The target is a DUF6883 domain-containing protein from Cytophagales, and the sequence used may be a single domain of it: MHLPNFSNAYIDLKKLSEYCLNDDHPIGKYKARLFKSALNISKEHATILKNEILRKLPTSEAALGGKDHFGIRYSVNIKIVIFEKEAKVCTAWIIKEGESFPRLTSCYIKK

Its site combines strands, helices and nearby loops, and is rich in tyrosines and basic side chains. The binder is a nanobody, numbered sequentially rather than by an antibody scheme, that starts as: QVQLQESGGGLVQPGGSLRLSCAASGFTLSNYDMSWVRQAPGEGREWVSSIMWPGGDTFYAKSVKGRFTIARDNVKNTLYLLMDSLKSDDTAVYYCAKEKDGDLLRADSWGQGTQVTVSS

Predicted starting complex, target first:
Amino acid sequence: MHLPNFSNAYIDLKKLSEYCLNDDHPIGKYKARLFKSALNISKEHATILKNEILRKLPTSEAALGGKDHFGIRYSVNIKIVIFEKEAKVCTAWIIKEGESFPRLTSCYIKK
Amino acid sequence: QVQLQESGGGLVQPGGSLRLSCAASGFTLSNYDMSWVRQAPGEGREWVSSIMWPGGDTFYAKSVKGRFTIARDNVKNTLYLLMDSLKSDDTAVYYCAKEKDGDLLRADSWGQGTQVTVSS
């Protein structure tokens, strides 16, 4: 299956620049280091990563995660190519209760 | 309401082992990134380990890699930290933390902590 309503998927750029790609984040710094080593990207490349994730959603397989009172969760493993480097990126999404579009909750380089 | 309750701490000799537990209620633990964080006396909080959603990949601080194992039991809605080869530097209060949609841990959901003391 594909991510439901992927054409309206939303990525808050701060989740990338201030968390997933932020080498100074107390938790996210280990994600950021993997992004640097695998794709040679850091927080200043957040827009590049955002655009590559969105561009790949139509051709990427989604998996149903779980449902609770917050919403329905999905995961999408995406092959990302940036600066001629390639890595599998695991992306996490939620369609919140009462909404119809997926929001990115996190992403990390898949080991 | 979201609640996290750590247990399983105690006094242990160097080289010993402990298993910490974090019982979660008010949310499904397996739908979130979950972390262990510790705080030694007079120190700031130090990230120890995380288990990721999606995929279940695990990450460890350099100081504990190879000695600690993070795991979860989705049926019991419980997070674990299996600690082996304990050292005096591991003495701390250990907290279980739920990440809010990839945001910083410190505002949303932390347990009360469980004390681990490693001394001879």

At the outset, CDR1 meets target F70 and R73, with binder D33 forming a salt bridge to K31. CDR2 lies over target A92 and Y108, and CDR3 reaches target K15 and Y19. All structures and changes in binding here come from computation, not experiment.

Trial 1, N31F/Y32F/D33E, is predicted to bind better than the start. In CDR1, F31 extends beyond target R73 to G65, G66 and D68, while F32 gives up the tyrosine's hydrogen bond to R73. Binder E33 keeps the salt bridge to target K31 and adds hydrogen bonds to Y19 and Y30, plausibly through its extra methylene. The mutations share the credit, and this design becomes the parent sequence.

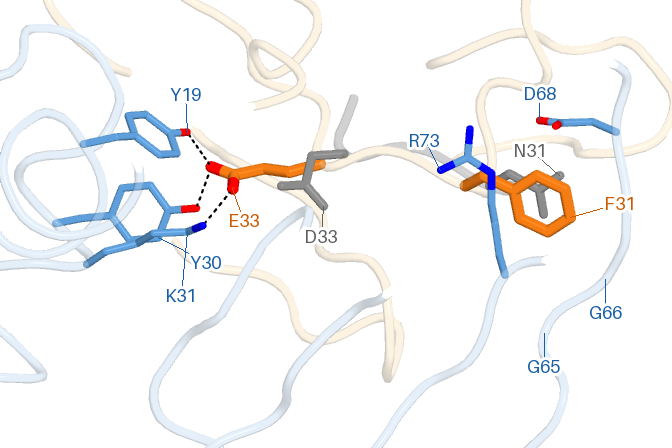
N31F and D33E near target Y19, Y30, K31 and R73, with old side chains gray, new ones orange and target residues blue. In every panel, a dashed line is a polar contact in that particular model; only those that persist from model to model count as bonds in the text.

In trial 2, F32W/S50L/D57R underperforms the parent sequence in silico. Binder D57 in CDR2 hydrogen-bonds to target Y108 and pairs with K110. Arginine exchanges these for a bond to the target's I109 backbone and sits near K111, where charge repulsion is a likely cost. Meanwhile, W32 adds contact with target F70, and position 50 moves from target Y30 to I27.

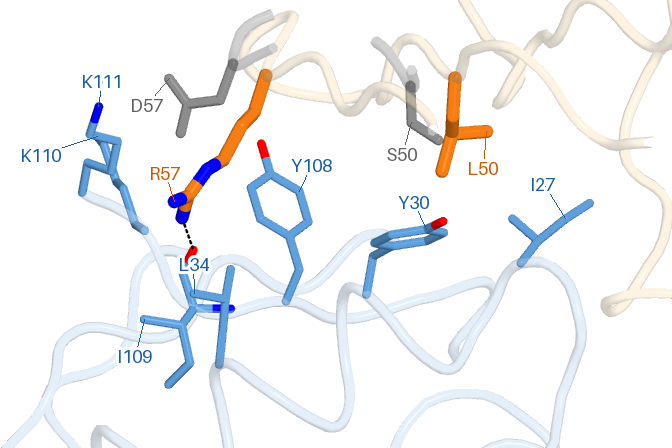
D57R and S50L near target I27, Y108, K110 and K111.

The calculation disfavors trial 3, F31L/E33D/L104P. Leucine 31 no longer reaches target D68, and in CDR3, position 104 leaves target F70 for I27. The shorter acid at 33 still pairs with target K31 but loses its bonds to Y19 and Y30, suggesting that reach matters alongside charge.

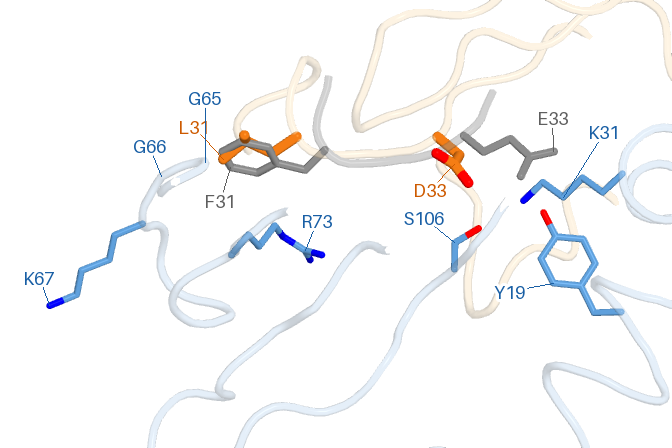
F31L and E33D near target Y19, K31, G66 and R73.

Trial 4, F31L/P54I/F59V, is inferior by the score. L31 remains against target R73, but CDR2 covers less surface. Isoleucine 54 lacks the proline's contacts with target T91 and A92 and its backbone bond to Y108. Valine 59 retains only target Y30, whereas the larger ring also spans L34, Y108 and K111.

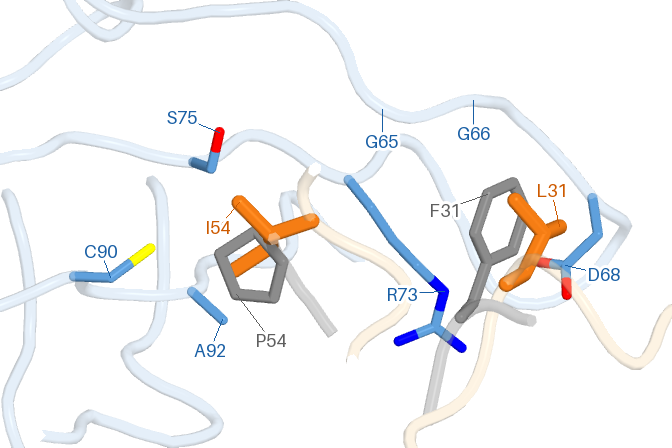
P54I and F31L near target G66, R73, S75 and A92.

With E33W/W53L/D101Q, trial 5 is predicted to bind far worse. The binder cannot be placed reliably, so its new contacts are unknown. The mutations remove the acid that pairs with target K31, the indole lying on target R73 and A92, and a CDR3 acid at the edge of the interface.

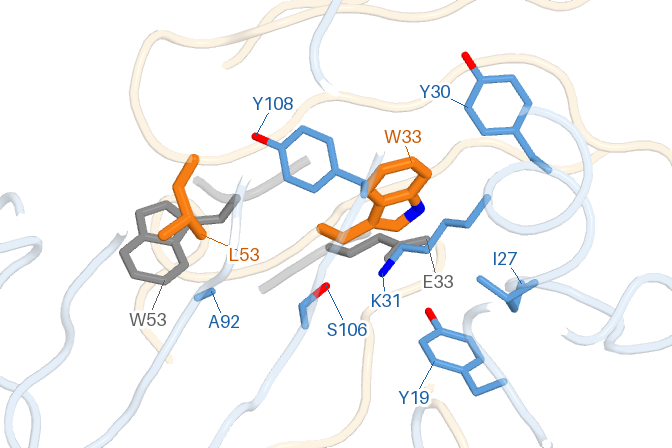
E33W and W53L with target Y19, Y30, K31 and A92.

Trial 6, P54F/K100R, outperforms the parent sequence in silico. Phenylalanine 54 forgoes the proline's backbone bond to target Y108 and rests on G65, R73 and S75, while its neighbor W53 moves onto target C90 and S106. Binder R100 bonds to target K15, where lysine had no stable partner, but does so through its backbone, so the guanidinium need not be responsible. Both mutations are carried forward.

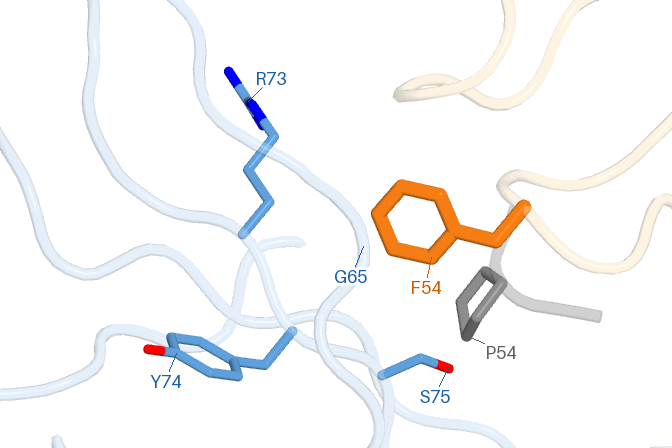
P54F near target G65, R73 and S75, with the old binder laid onto the new pose.

In trial 7, F31N/F54A/R100A leaves predicted binding about unchanged, and the parent sequence stays. Asparagine 31 hydrogen-bonds to target D68 and R73, alanine 54 restores the backbone bond to target Y108, and alanine 100 loses target K15. Polar contacts may compensate for lost aromatic surface, so neither ring appears indispensable.

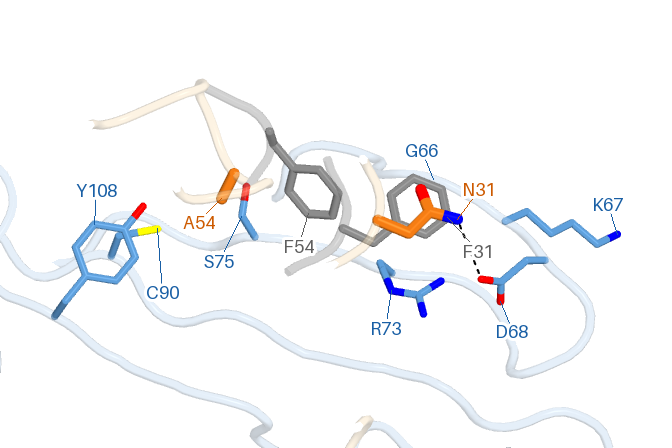
F31N and F54A near target D68, R73, S75 and Y108.

F31L/E33D, trial 8, is predicted to weaken binding. Leucine gives up target G66 and K67, and aspartate again holds target K31 without bonding to Y19 or Y30. This echoes trial 3 without the CDR3 proline, although the two CDR1 effects remain unseparated.

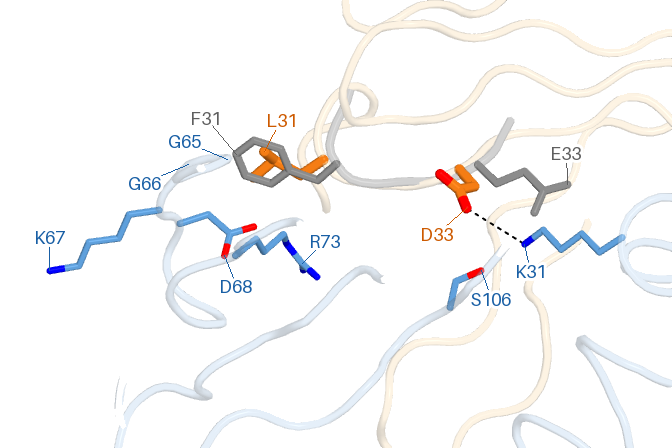
F31L and E33D near target K31, G66, K67 and D68.

Trial 9 restores starting residues with F31N/F32Y/F54P and is disfavored by the calculation. N31 only grazes the target surface that phenylalanine covers, and Y32 bonds to target D68. Proline regains its backbone bond to target Y108 but leaves G65 and R73, while binder W53 slips off target C90 and S106.

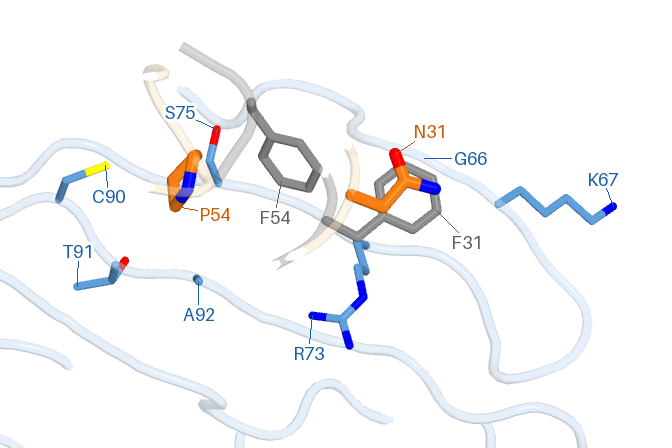
F54P and F31N near target G66, R73, S75 and A92.

Trial 10, F32Y/F54P, also underperforms in silico. Since F31 is retained, this pair is costly in its own right. Despite the tyrosine's bond to target D68, binder W53 loses target C90, S106 and C107. Trial 7 tolerates a similar tryptophan shift, however, so that movement is at most a partial explanation.

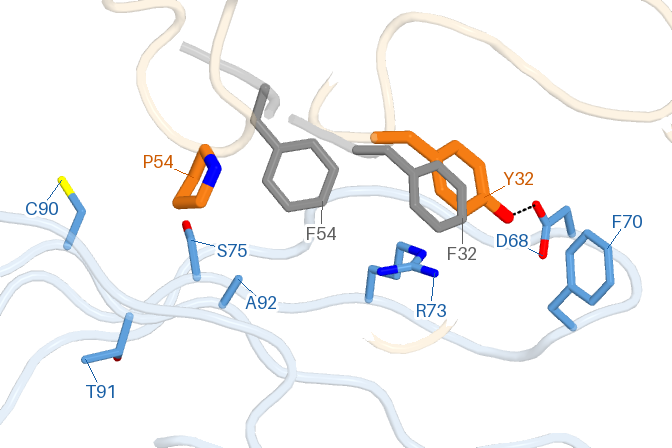
F54P and F32Y near target D68, F70, S75 and A92.

S35Y/E99D/L104T, in trial 11, is level with the parent sequence by the score and is not adopted. Shortening E99 in CDR3 removes salt bridges to target K15 and K31 and a hydrogen bond to S106, while T104 finds no stable partner. Tyrosine 35 settles against target I27 and may compensate, but the contacts do not readily explain why the losses cost so little.

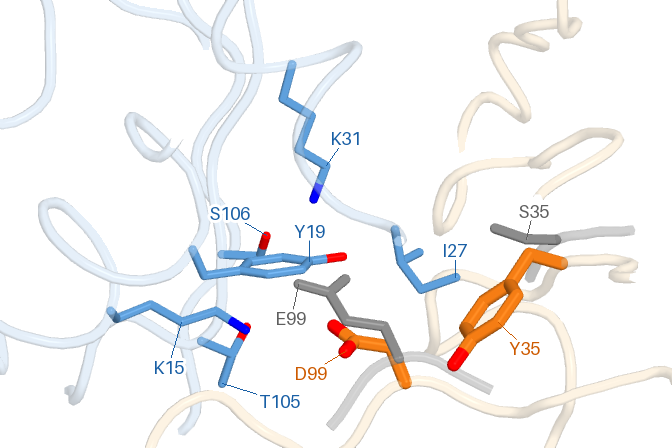
E99D and S35Y near target K15, I27, K31 and S106.

Trial 12 alters CDR3 with G102F/L104A/R106Q and is predicted to strengthen binding. Where glycine merely brushes target K15, F102 lies against F70, I94, K96 and R103, whose nonpolar groups and long aliphatic stems plausibly suit a ring. Position 104 moves from the fringe of that patch to target K14 and K15, and position 106 still makes no lasting contact. Elsewhere, binder R45 gains target P26 and binder D108 bonds to target H25. All three mutations join the parent sequence.

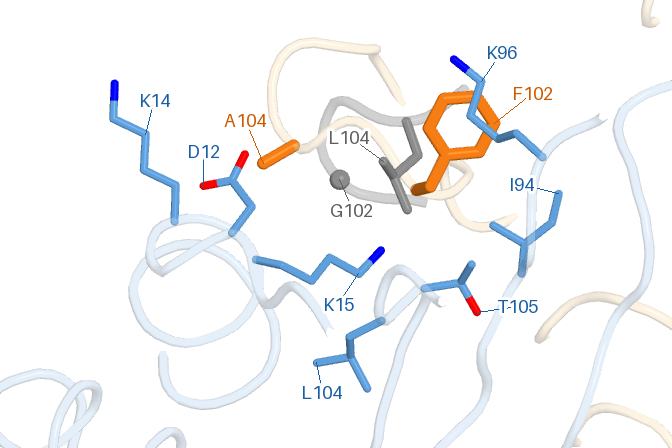
G102F and L104A near target K14, K15, I94 and K96, with the old binder laid onto the new pose.

In trial 13, F31Q/E33Q is far inferior by the score. The pose shifts, and glutamine 31 keeps only target G66. Glutamine 33 has glutamate's length without its charge, and the bonds to target Y19, Y30 and K31 disappear. The carboxylate may therefore anchor the pose, though its loss is not tested alone.

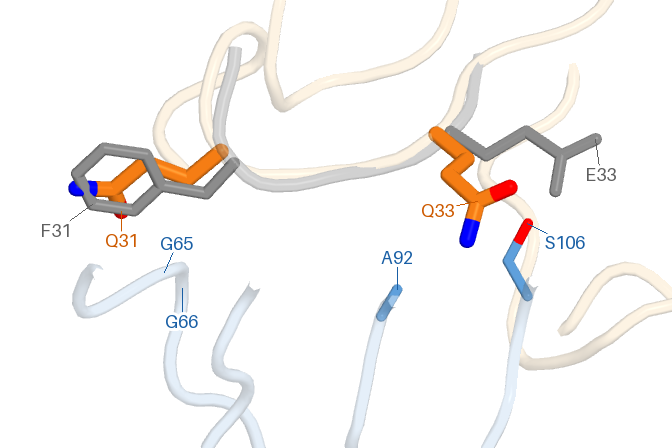
F31Q and E33Q with target G65, G66, A92 and S106, the old binder laid onto the new pose.

Trial 14, S35F/M52L/D101Q, is predicted to bind worse. F35 touches target I27, as serine does, while branched L52 keeps target Y108 but loses the methionine's contact with Y30. At binder position 101, a salt bridge to target R73 becomes a hydrogen bond from a neutral amide, probably a poorer match for this basic surface.

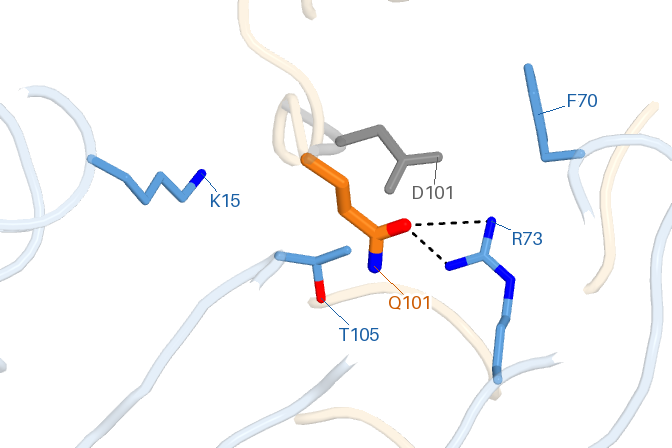
D101Q near target K15, F70, R73 and T105.

The calculation disfavors E33D/F102G/A104P in trial 15. The binder adopts a different pose, in which D33 has no stable partner and P104 meets target I27. Glycine 102 bonds through its backbone to target Y19 instead of covering the F70 patch. So broad a rearrangement obscures each mutation's part.

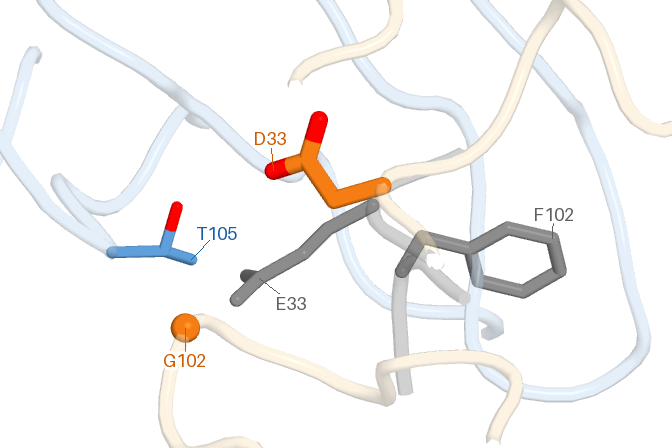
F102G and E33D with target T105, the old binder laid onto the new pose.

Trial 16, D101N/F102I/A104Y, underperforms in silico. None of the new CDR3 residues holds a steady contact, so the salt bridge to target R73 is lost along with the packing around F70 and K14. Hydrophobicity at 102 appears insufficient, at least with these neighbors.

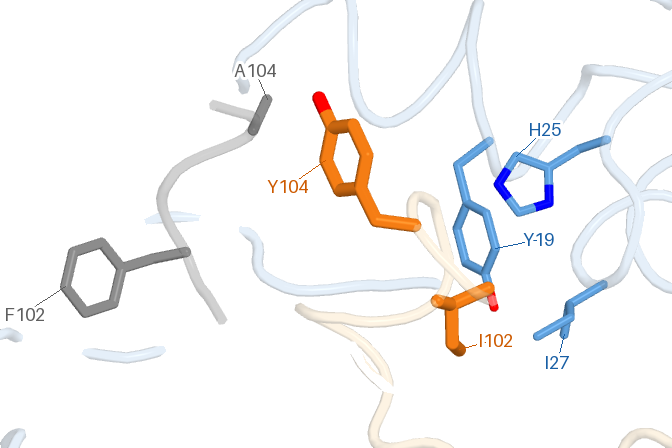
F102I and A104Y with target Y19, H25 and I27, the old binder laid onto the new pose.

The best design overall is that of trial 12, which carries N31F/Y32F/D33E/P54F/K100R/G102F/L104A/R106Q. Its interface is modelled with confidence, and it is predicted to bind far better than the start: QVQLQESGGGLVQPGGSLRLSCAASGFTLSFFEMSWVRQAPGEGREWVSSIMWFGGDTFYAKSVKGRFTIARDNVKNTLYLLMDSLKSDDTAVYYCAKERDFDALQADSWGQGTQVTVSS

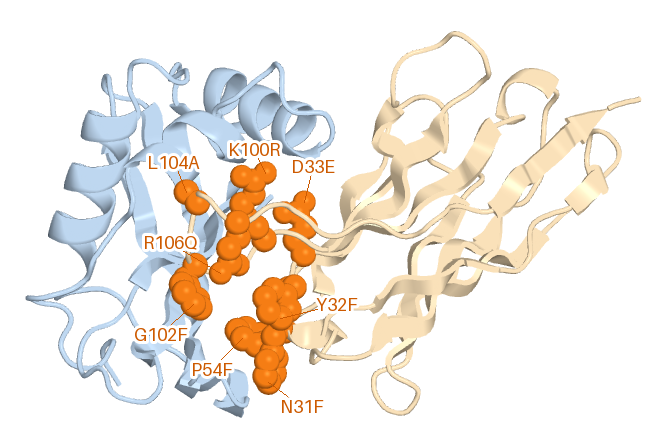
The final complex, with the target pale blue, the binder pale orange and side chains that differ from the start as orange spheres.

Against this target, the predictions favor acids facing its basic residues and aromatic rings over its strands, although no mutation is tested singly. Binder position 33 appears to need glutamate, with the charge for target K31 and the reach for Y19 and Y30. Aspartates at 57 and 101 complement target K110 and R73. Binder M52, W53 and F59 gather around target Y108, and F102, accompanied by a small residue at 104, covers target F70 and I94. Phenylalanines serve at binder positions 31, 32 and 54, though asparagine 31 with alanine 54 fares comparably in one combination.

The predictions disfavor designs that shorten, neutralize or greatly enlarge binder E33, put a positive charge at 57, trim the rings at 53, 59 or 102, place leucine at 31, or restore tyrosine 32 together with proline 54.